# A helical minibinder against a Desulfobacterales CULT domain

The binder covers a largely hydrophobic surface on a CULT domain-containing protein from Desulfobacterales, where strands and loops present a cluster of tryptophans beside a patch of leucines and isoleucines. All structures and binding changes here are a computer model's predictions, not measurements.

Target sequence: MTDAPVTALLLKTKPEGPDSHPQSETVEQEIEAESWYICRNCRQKLTQPSHRTAIQGSHIHTFANPSGIVFEIACFNYAQGYSFLGPPSTEFAWFAGHSWRIVICAACLMHVGWLFTSRNGTVFFGLITDRLSIST

Starting binder, 80 residues: NGLFERNEPWIREVQKRLLKEKGVEMSDEEIEEFIEENRELMKDVLNNMSPGRKVPTKEEIEEAIDEYLDLMLERARRQQ

Predicted starting complex, target first:
């Protein structure tokens, strides 16, 4: 189990140790089973690397709110273990043409991001990377 | 200072009023302790609820507080 910052894991994917020998194969690709992005506060399972998605060409987005607080979010097409807070709200500048809805951890209630819904109904989750950890 | 800090006295009074309207079996002192125990969660959500440039109205803030208190009360019941 690693507690590395999610941003580092999302940007840098160096899975191999220094002495790993790539084989002439043979071997079935070992997929890291059961990796989860979890709530950093309470370890609630929220999503998995297989659900990462690119929005407007990027999986990672960095935004500031009017108070200058910077958020880095990672985009996913699926999440679990959350609750909504409040109804969907009107469009805003981060993602043109999208409404947003607050997403909190269902277990500890920490704010973990937003659900964004486009005008045609397509959705994605923007989860705040500082509020996630990865667990295997 | 964000929205929470600029409005904390009002936000505290809203929480007290809503908790009493919800019929919680808590003394005034227990209500104050509940609000203080959850202060950082409430501060975080209210300071960051609007991604982008939109400033929430007082009605939107009160609705968020109302729903968040329901979730906090539900969590407290499950942990008993």
């Amino acid at each position: 189990m690693t507690d590395a910052p999610v941003t580092a894991l999302l940007l840098k994917t160096k899975p191999e140790g220094p002495d790993s020998h790539p084989q002439s194969e043979t071997v079935e690709q070992e997929i890291e089973a059961e990796s989860w992005y979890i709530c950093r506060n309470c370890r609630q399972k929220l999503t998995q690397p297989s659900h990462r998605t690119a929005i407007q060409g990027s999986h990672i987005h960095t935004f500031a709110n009017p108070s200058g607080i910077v958020f880095e979010i990672a985009c996913f097409n699926y999440a679990q273990g959350y609750s909504f807070l409040g109804p969907p709200s009107t469009e805003f500048a981060w993602f043109a043409g999208h409404s947003w809805r607050i997403v909190i951890c269902a277990a500890c209630l920490m704010h973990v991001g937003w659900l964004f819904t486009s005008r045609n109904g397509t959705v994605f989750f923007g989860l705040i990377t500082d509020r996630l950890s990865i667990s295997t | 200072n964000g929205l929470f800090e600029r409005n904390e006295p009002w936000i505290r009074e809203v929480q007290k009023r809503l908790l009493k309207e919800k019929g919680v079996e808590m003394s005034d002192e227990e209500i104050e302790e509940f609000i203080e125990e959850n202060r950082e969660l409430m501060k975080d959500v209210l300071n960051n609820m609007s991604p982008g440039r939109k400033v929430p109205t007082k009605e939107e803030i009160e609705e968020a507080i109302d729903e968040y208190l329901d979730l906090m009360l539900e969590r407290a019941r499950r942990q008993q």

The binder uses helix 2, helix 3 and the loop connecting them. Each design makes substitutions in the template, the best binder so far, and is compared with it.

## Helix 3 and the leucine patch

The predicted effect of p.Arg75Tyr on binding is strongly detrimental. In helix 3, Arg75 hydrogen-bonds to the target's Cys108 backbone and lies against Cys108 and Leu109. With tyrosine the model cannot place the binder reliably, so contacts cannot explain the result.

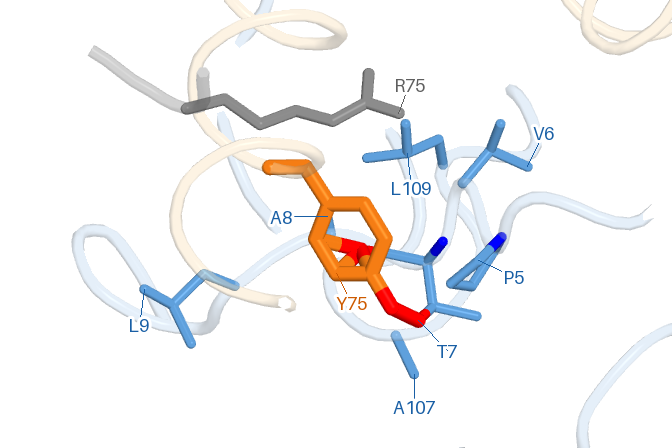
The p.Arg75Tyr site with target Pro5 to Leu9, Ala107 and Leu109, showing the old side chain in gray, the new in orange and the target in blue. The close-ups each come from a single predicted structure, whose polar contacts are dashed; only those that persist from model to model count as bonds in the text.

Model output for p.Tyr68Leu: severely impaired binding. Tyr68 spans the target's Leu85, Ile104 and Leu109 and hydrogen-bonds to the Leu109 backbone. The leucine design has no dependable docking position, perhaps because leucine is shorter and lacks the hydroxyl.

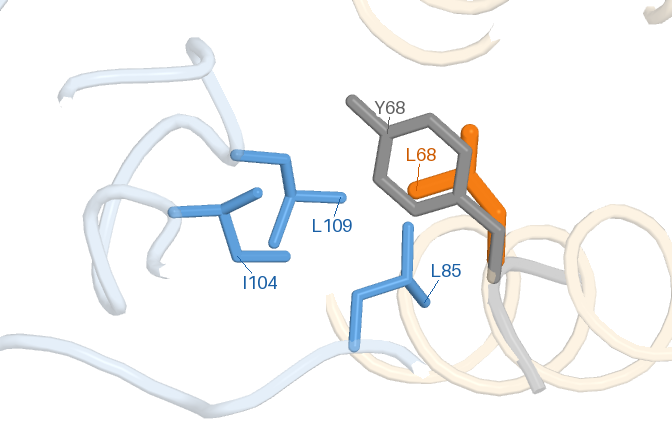
The p.Tyr68Leu site with target Leu85, Ile104 and Leu109.

## The connecting loop and its flanking helices

Think of p.Val55Leu as a predicted upgrade to binding. In the loop, Val55 makes no consistent target contact, whereas leucine reaches the target's Pro66, plausibly adding hydrophobic burial. Binder Ser50 also meets Pro66, and Asn47 gains a backbone hydrogen bond to the target's Asn65. This design becomes the template.

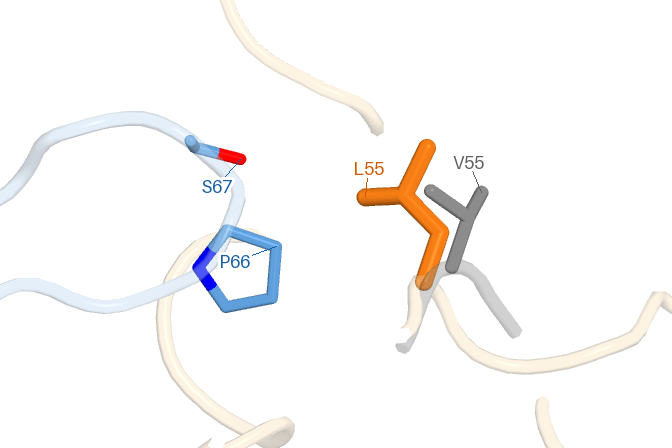
The p.Val55Leu site with target Pro66 and Ser67.

The computed effect of p.Arg53Asn/p.Leu71Lys is favorable. Arg53 shares a backbone hydrogen bond with the target's Phe92, while asparagine only grazes Phe92 and Pro66. In helix 3, lysine keeps leucine's contact with target Leu109, and binder Ser50 leaves Pro66. These contacts do not explain the gain, and neither substitution can be credited alone. Both enter the template.

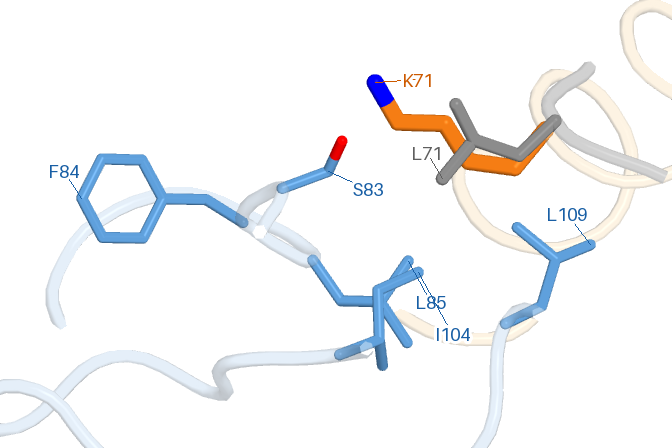
The p.Leu71Lys site with target Ser83, Phe84, Leu85, Ile104 and Leu109.

Model output for p.Pro51Asp: greatly weakened binding. Pro51 nestles among the target's Trp94, Trp100, Trp114 and Phe116, with a backbone hydrogen bond to Trp94. Aspartate retains only Trp100, and binder Asn47 and Met49 lose their backbone hydrogen bonds, although new contacts form elsewhere. A carboxylate probably costs too much to bury in this aromatic pocket.

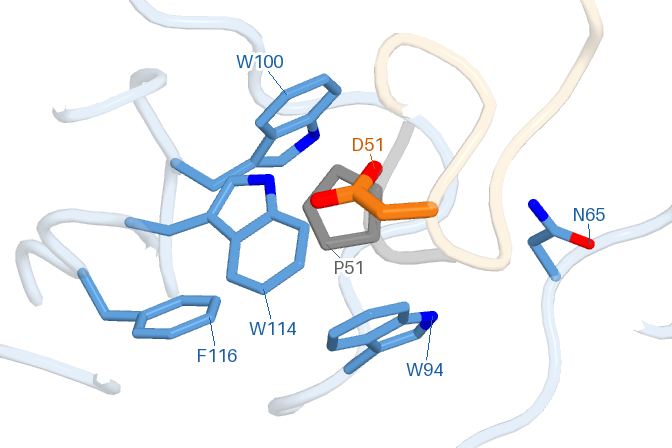
The p.Pro51Asp site with target Asn65, Trp94, Trp100, Trp114 and Phe116.

Think of p.Arg75Lys as neutral for predicted binding. Lysine still rests on the target's Leu109 but gives up the hydrogen bond to Cys108, which appears dispensable in this template.

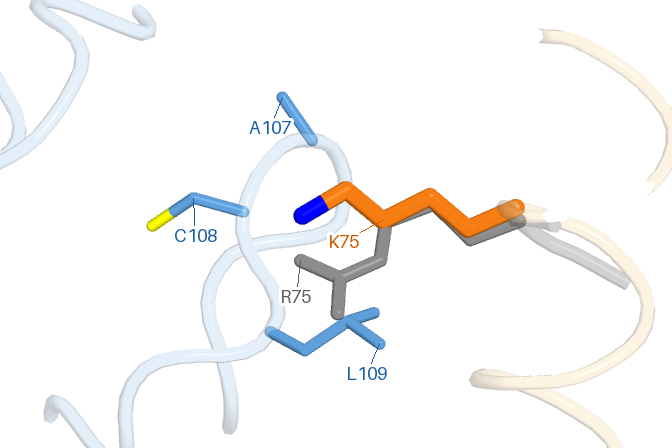
The p.Arg75Lys site with target Ala107, Cys108 and Leu109.

The modelled effect of p.Lys54Asp is neutral. Loop residue Lys54 just brushes the target's Pro66, and aspartate puts a negative charge near target Glu91. Water may screen the repulsion at this peripheral site.

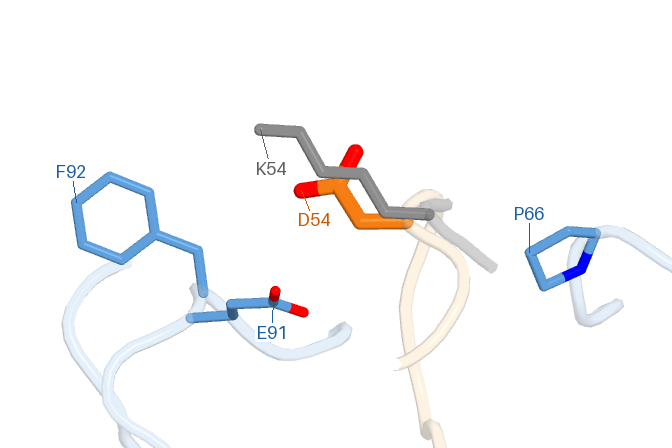
The p.Lys54Asp site with target Pro66, Glu91 and Phe92.

Model output for p.Asn47Tyr/p.Glu63Gln: much poorer binding. In helix 2, tyrosine keeps the backbone hydrogen bond to the target's Asn65 and adds contacts with Ser67 and Ile69. In helix 3, glutamine lies on target Pro87 as glutamate does. Binder Glu60 loses a hydrogen bond to target Ser89. Nothing here clearly accounts for so large a drop or assigns it to one substitution.

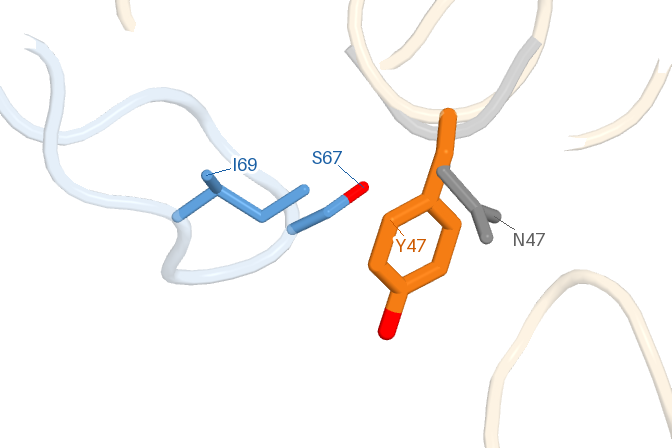
The p.Asn47Tyr site with target Ser67 and Ile69.

## The strand surface and the aromatic pocket

Think of p.Ala64Val as an expected upgrade to binding. Ala64 in helix 3 has no lasting target contact, but valine reaches the target's Leu85 and Ile102, probably filling a hydrophobic gap. The Glu60 hydrogen bond to target Ser89 disappears here too, so it seems inessential. Val64 joins the template.

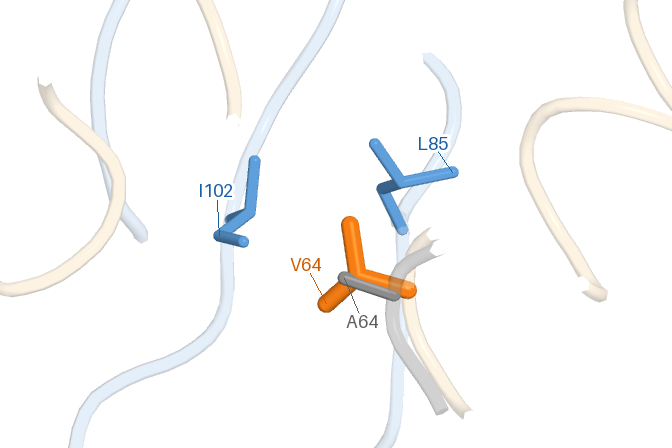
The p.Ala64Val site with target Leu85 and Ile102.

The predicted effect of p.Glu63Arg is neutral. Both side chains lean on the target's Pro87, suggesting that their aliphatic stems matter more than their opposite charges.

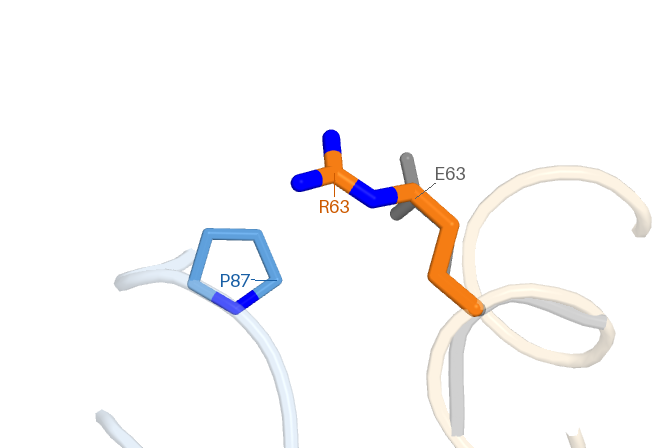
The p.Glu63Arg site with target Pro87.

Model output for p.Pro51Phe/p.Val64Ala: sharply reduced binding. Phenylalanine holds none of proline's contacts in the aromatic pocket, and alanine leaves the target's Ile102 and hardly reaches Leu85. Binder Met49 loses its backbone hydrogen bond to Trp114, and Leu55 leaves Pro66. Phenylalanine may be too bulky for the pocket, but the design also undoes the valine gain, so the penalty cannot be assigned to it alone.

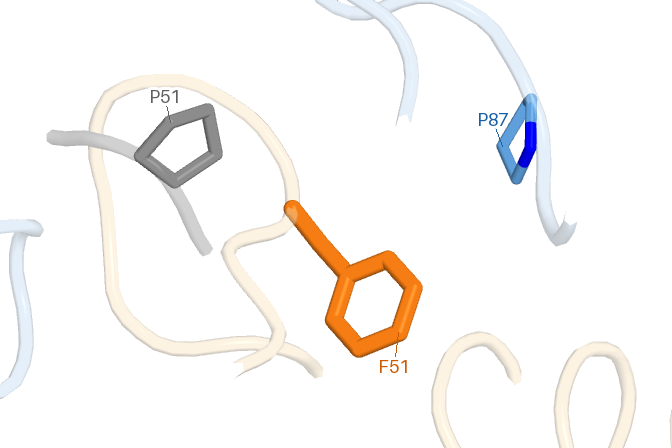
The p.Pro51Phe site with target Pro87, with the old binder overlaid on the new pose.

## The rim of the leucine patch and the loop

Think of p.Arg75Tyr, applied to the current template, as neutral for modelled binding. Tyrosine stays against the target's Leu109 without the Cys108 hydrogen bond. The same substitution is very costly in the starting binder, so the intervening changes may have made the interface more tolerant.

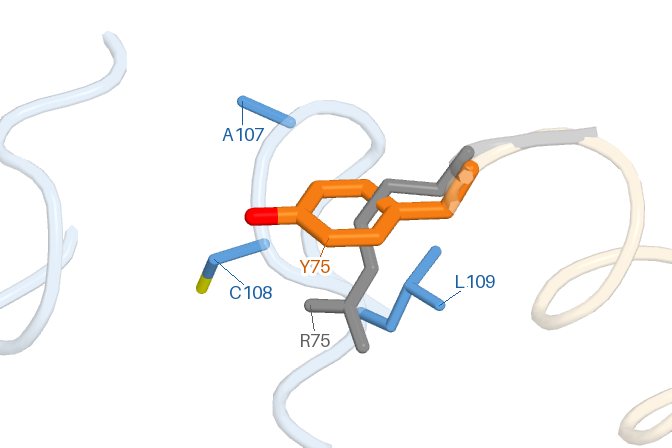
The p.Arg75Tyr site with target Ala107, Cys108 and Leu109.

The computed effect of p.Met49Arg is detrimental. Loop residue Met49 contacts the target's Ile102 and makes a backbone hydrogen bond to Trp114. Arginine preserves both and adds Trp100, but its large polar end may suit this hydrophobic spot poorly.

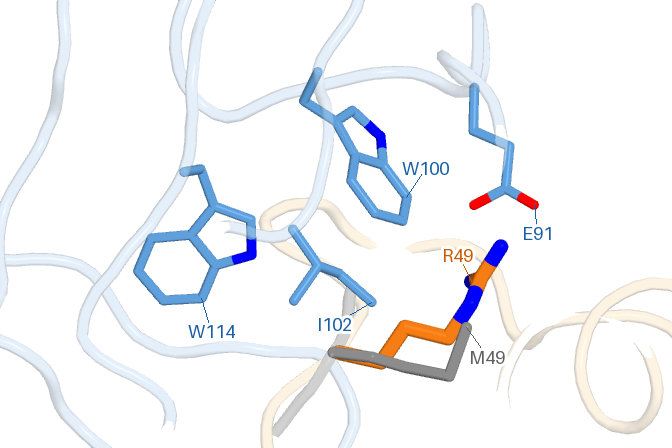
The p.Met49Arg site with target Glu91, Trp100, Ile102 and Trp114.

Model output for p.Arg75Ser: essentially unaltered binding. Serine loses the hydrogen bond to the target's Cys108 and scarcely reaches Leu109, while binder Asn53 settles against Phe92. This template seems to need little from position 75.

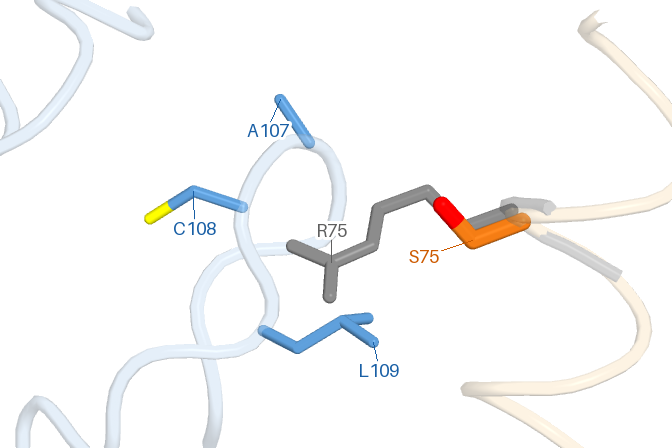
The p.Arg75Ser site with target Ala107, Cys108 and Leu109.

Think of p.Asn53Lys as making little predicted difference. Either residue only skims the target's Pro66 and Phe92, so the added charge probably stays in solvent.

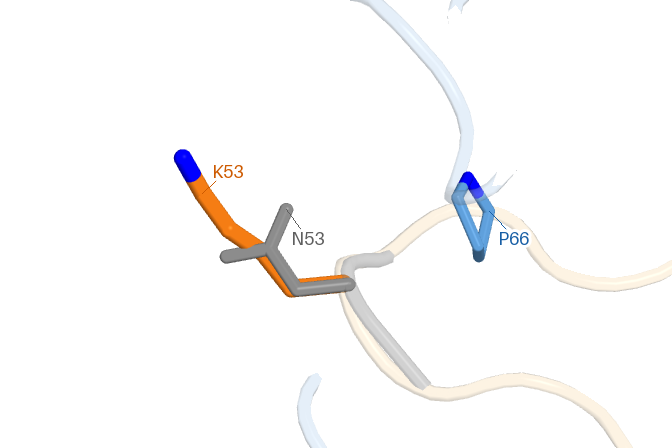
The p.Asn53Lys site with target Pro66.

The predicted effect of p.Met49Tyr is detrimental. Like arginine, tyrosine keeps the links to the target's Ile102 and Trp114 and adds Trp100; binder Ser50 also regains Pro66. Since both replacements fare worse, the site may prefer methionine's slim, nonpolar chain to anything bulkier with a polar tip.

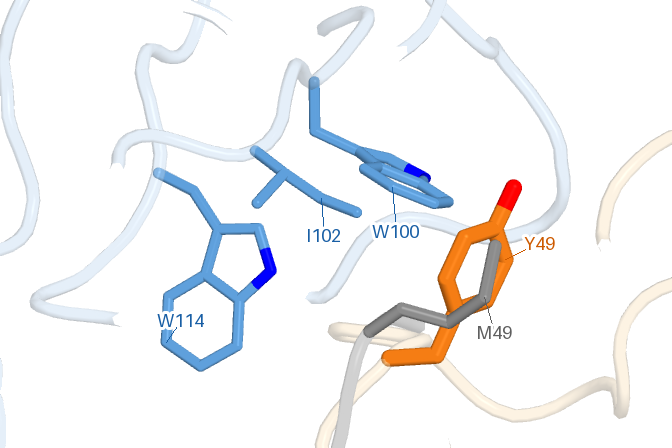
The p.Met49Tyr site with target Trp100, Ile102 and Trp114.

## The face of helix 3 and the loop edge

Model output for p.Tyr68Arg/p.Lys71Gly: heavily impaired binding. Arginine keeps the target's Leu85 and the hydrogen bond to Leu109 but loses Ile104, while glycine abandons lysine's Leu109 contact. Binder Leu41 and Met72 also leave Leu109, and Val45 leaves His111, despite new hydrogen bonds elsewhere. Lost hydrophobic cover and a helix loosened by glycine could both contribute.

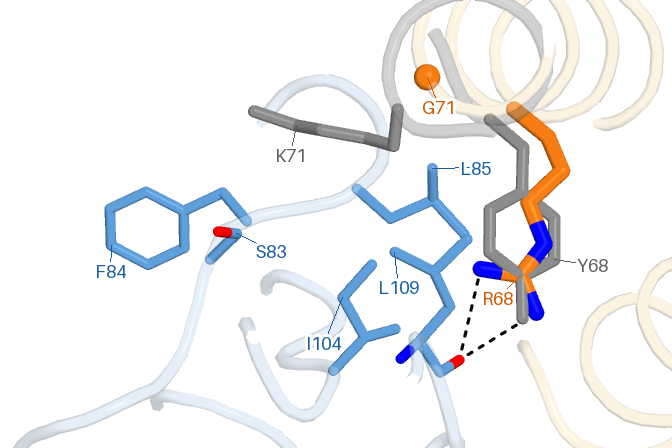
The p.Tyr68Arg/p.Lys71Gly sites with target Ser83, Phe84, Leu85, Ile104 and Leu109.

Think of p.Glu67Arg as neutral for computed binding. Arginine stays against the target's Gly86 but drops glutamate's hydrogen bond to its backbone, and binder Ser50 meets Pro66. That bond apparently contributes little.

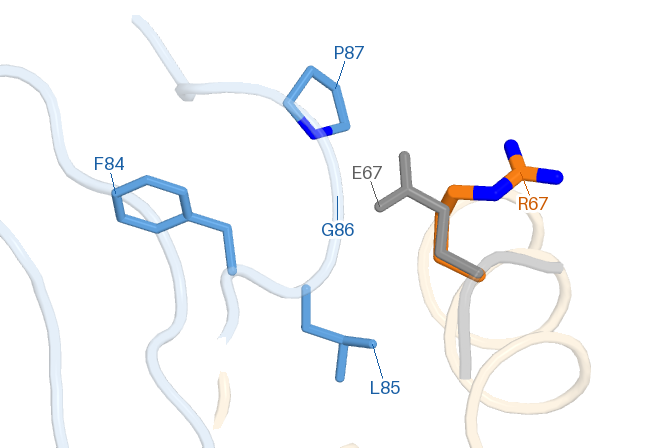
The p.Glu67Arg site with target Phe84, Leu85, Gly86 and Pro87.

The modelled effect of p.Lys54Val is neutral. In this template Lys54 rests on the target's Phe92, whereas valine only brushes Phe92 and Glu91. Binder Glu67 replaces Val64 against target Leu85. As with aspartate, position 54 looks permissive.

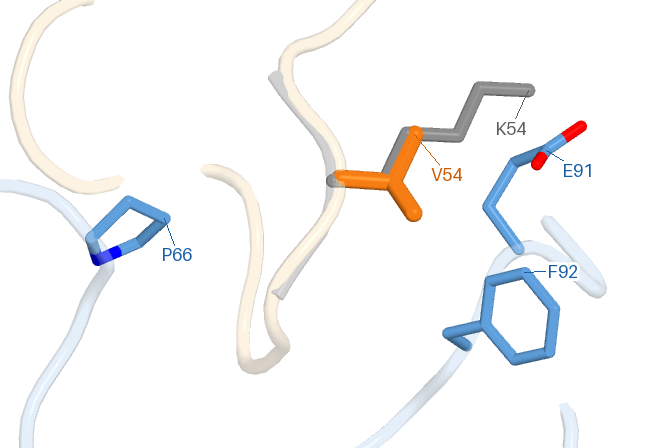
The p.Lys54Val site with target Pro66, Glu91 and Phe92.

## The whole interface

The best design carries p.Arg53Asn/p.Val55Leu/p.Ala64Val/p.Leu71Lys. It has a confidently modelled interface and is predicted to bind far better than the starting binder.

Final binder: NGLFERNEPWIREVQKRLLKEKGVEMSDEEIEEFIEENRELMKDVLNNMSPGNKLPTKEEIEEVIDEYLDKMLERARRQQ

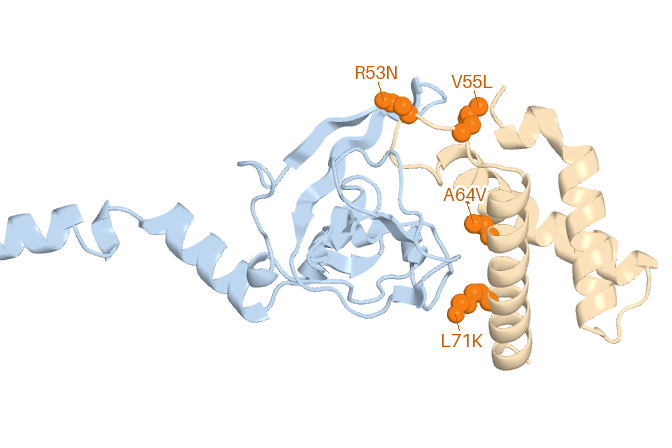
The final complex, with the target pale blue, the binder pale orange and side chains that differ from the start as orange spheres.

The predictions favor two anchors: binder Pro51 in the target's aromatic pocket, and binder Tyr68 across Leu85 and Ile104, hydrogen-bonded to the Leu109 backbone. Around them, modest hydrophobic side chains do best: methionine at 49 against Ile102, leucine at 55 against Pro66, and valine at 64 against Leu85 and Ile102. Helix 2 adds nonpolar contacts from Leu41 and Val45 and a salt bridge from Asp44 to target Arg131, none of them tested by substitution.

Binder positions 53, 54, 63 and 67 tolerate changes of charge, and 75 accepts varied side chains in the later templates. The predictions argue against charge at 51, bulky polar-tipped residues at 49 and leucine at 68. Phenylalanine at 51, tyrosine at 47, glutamine at 63, arginine at 68 and glycine at 71 call for caution, though each appears only in a paired substitution.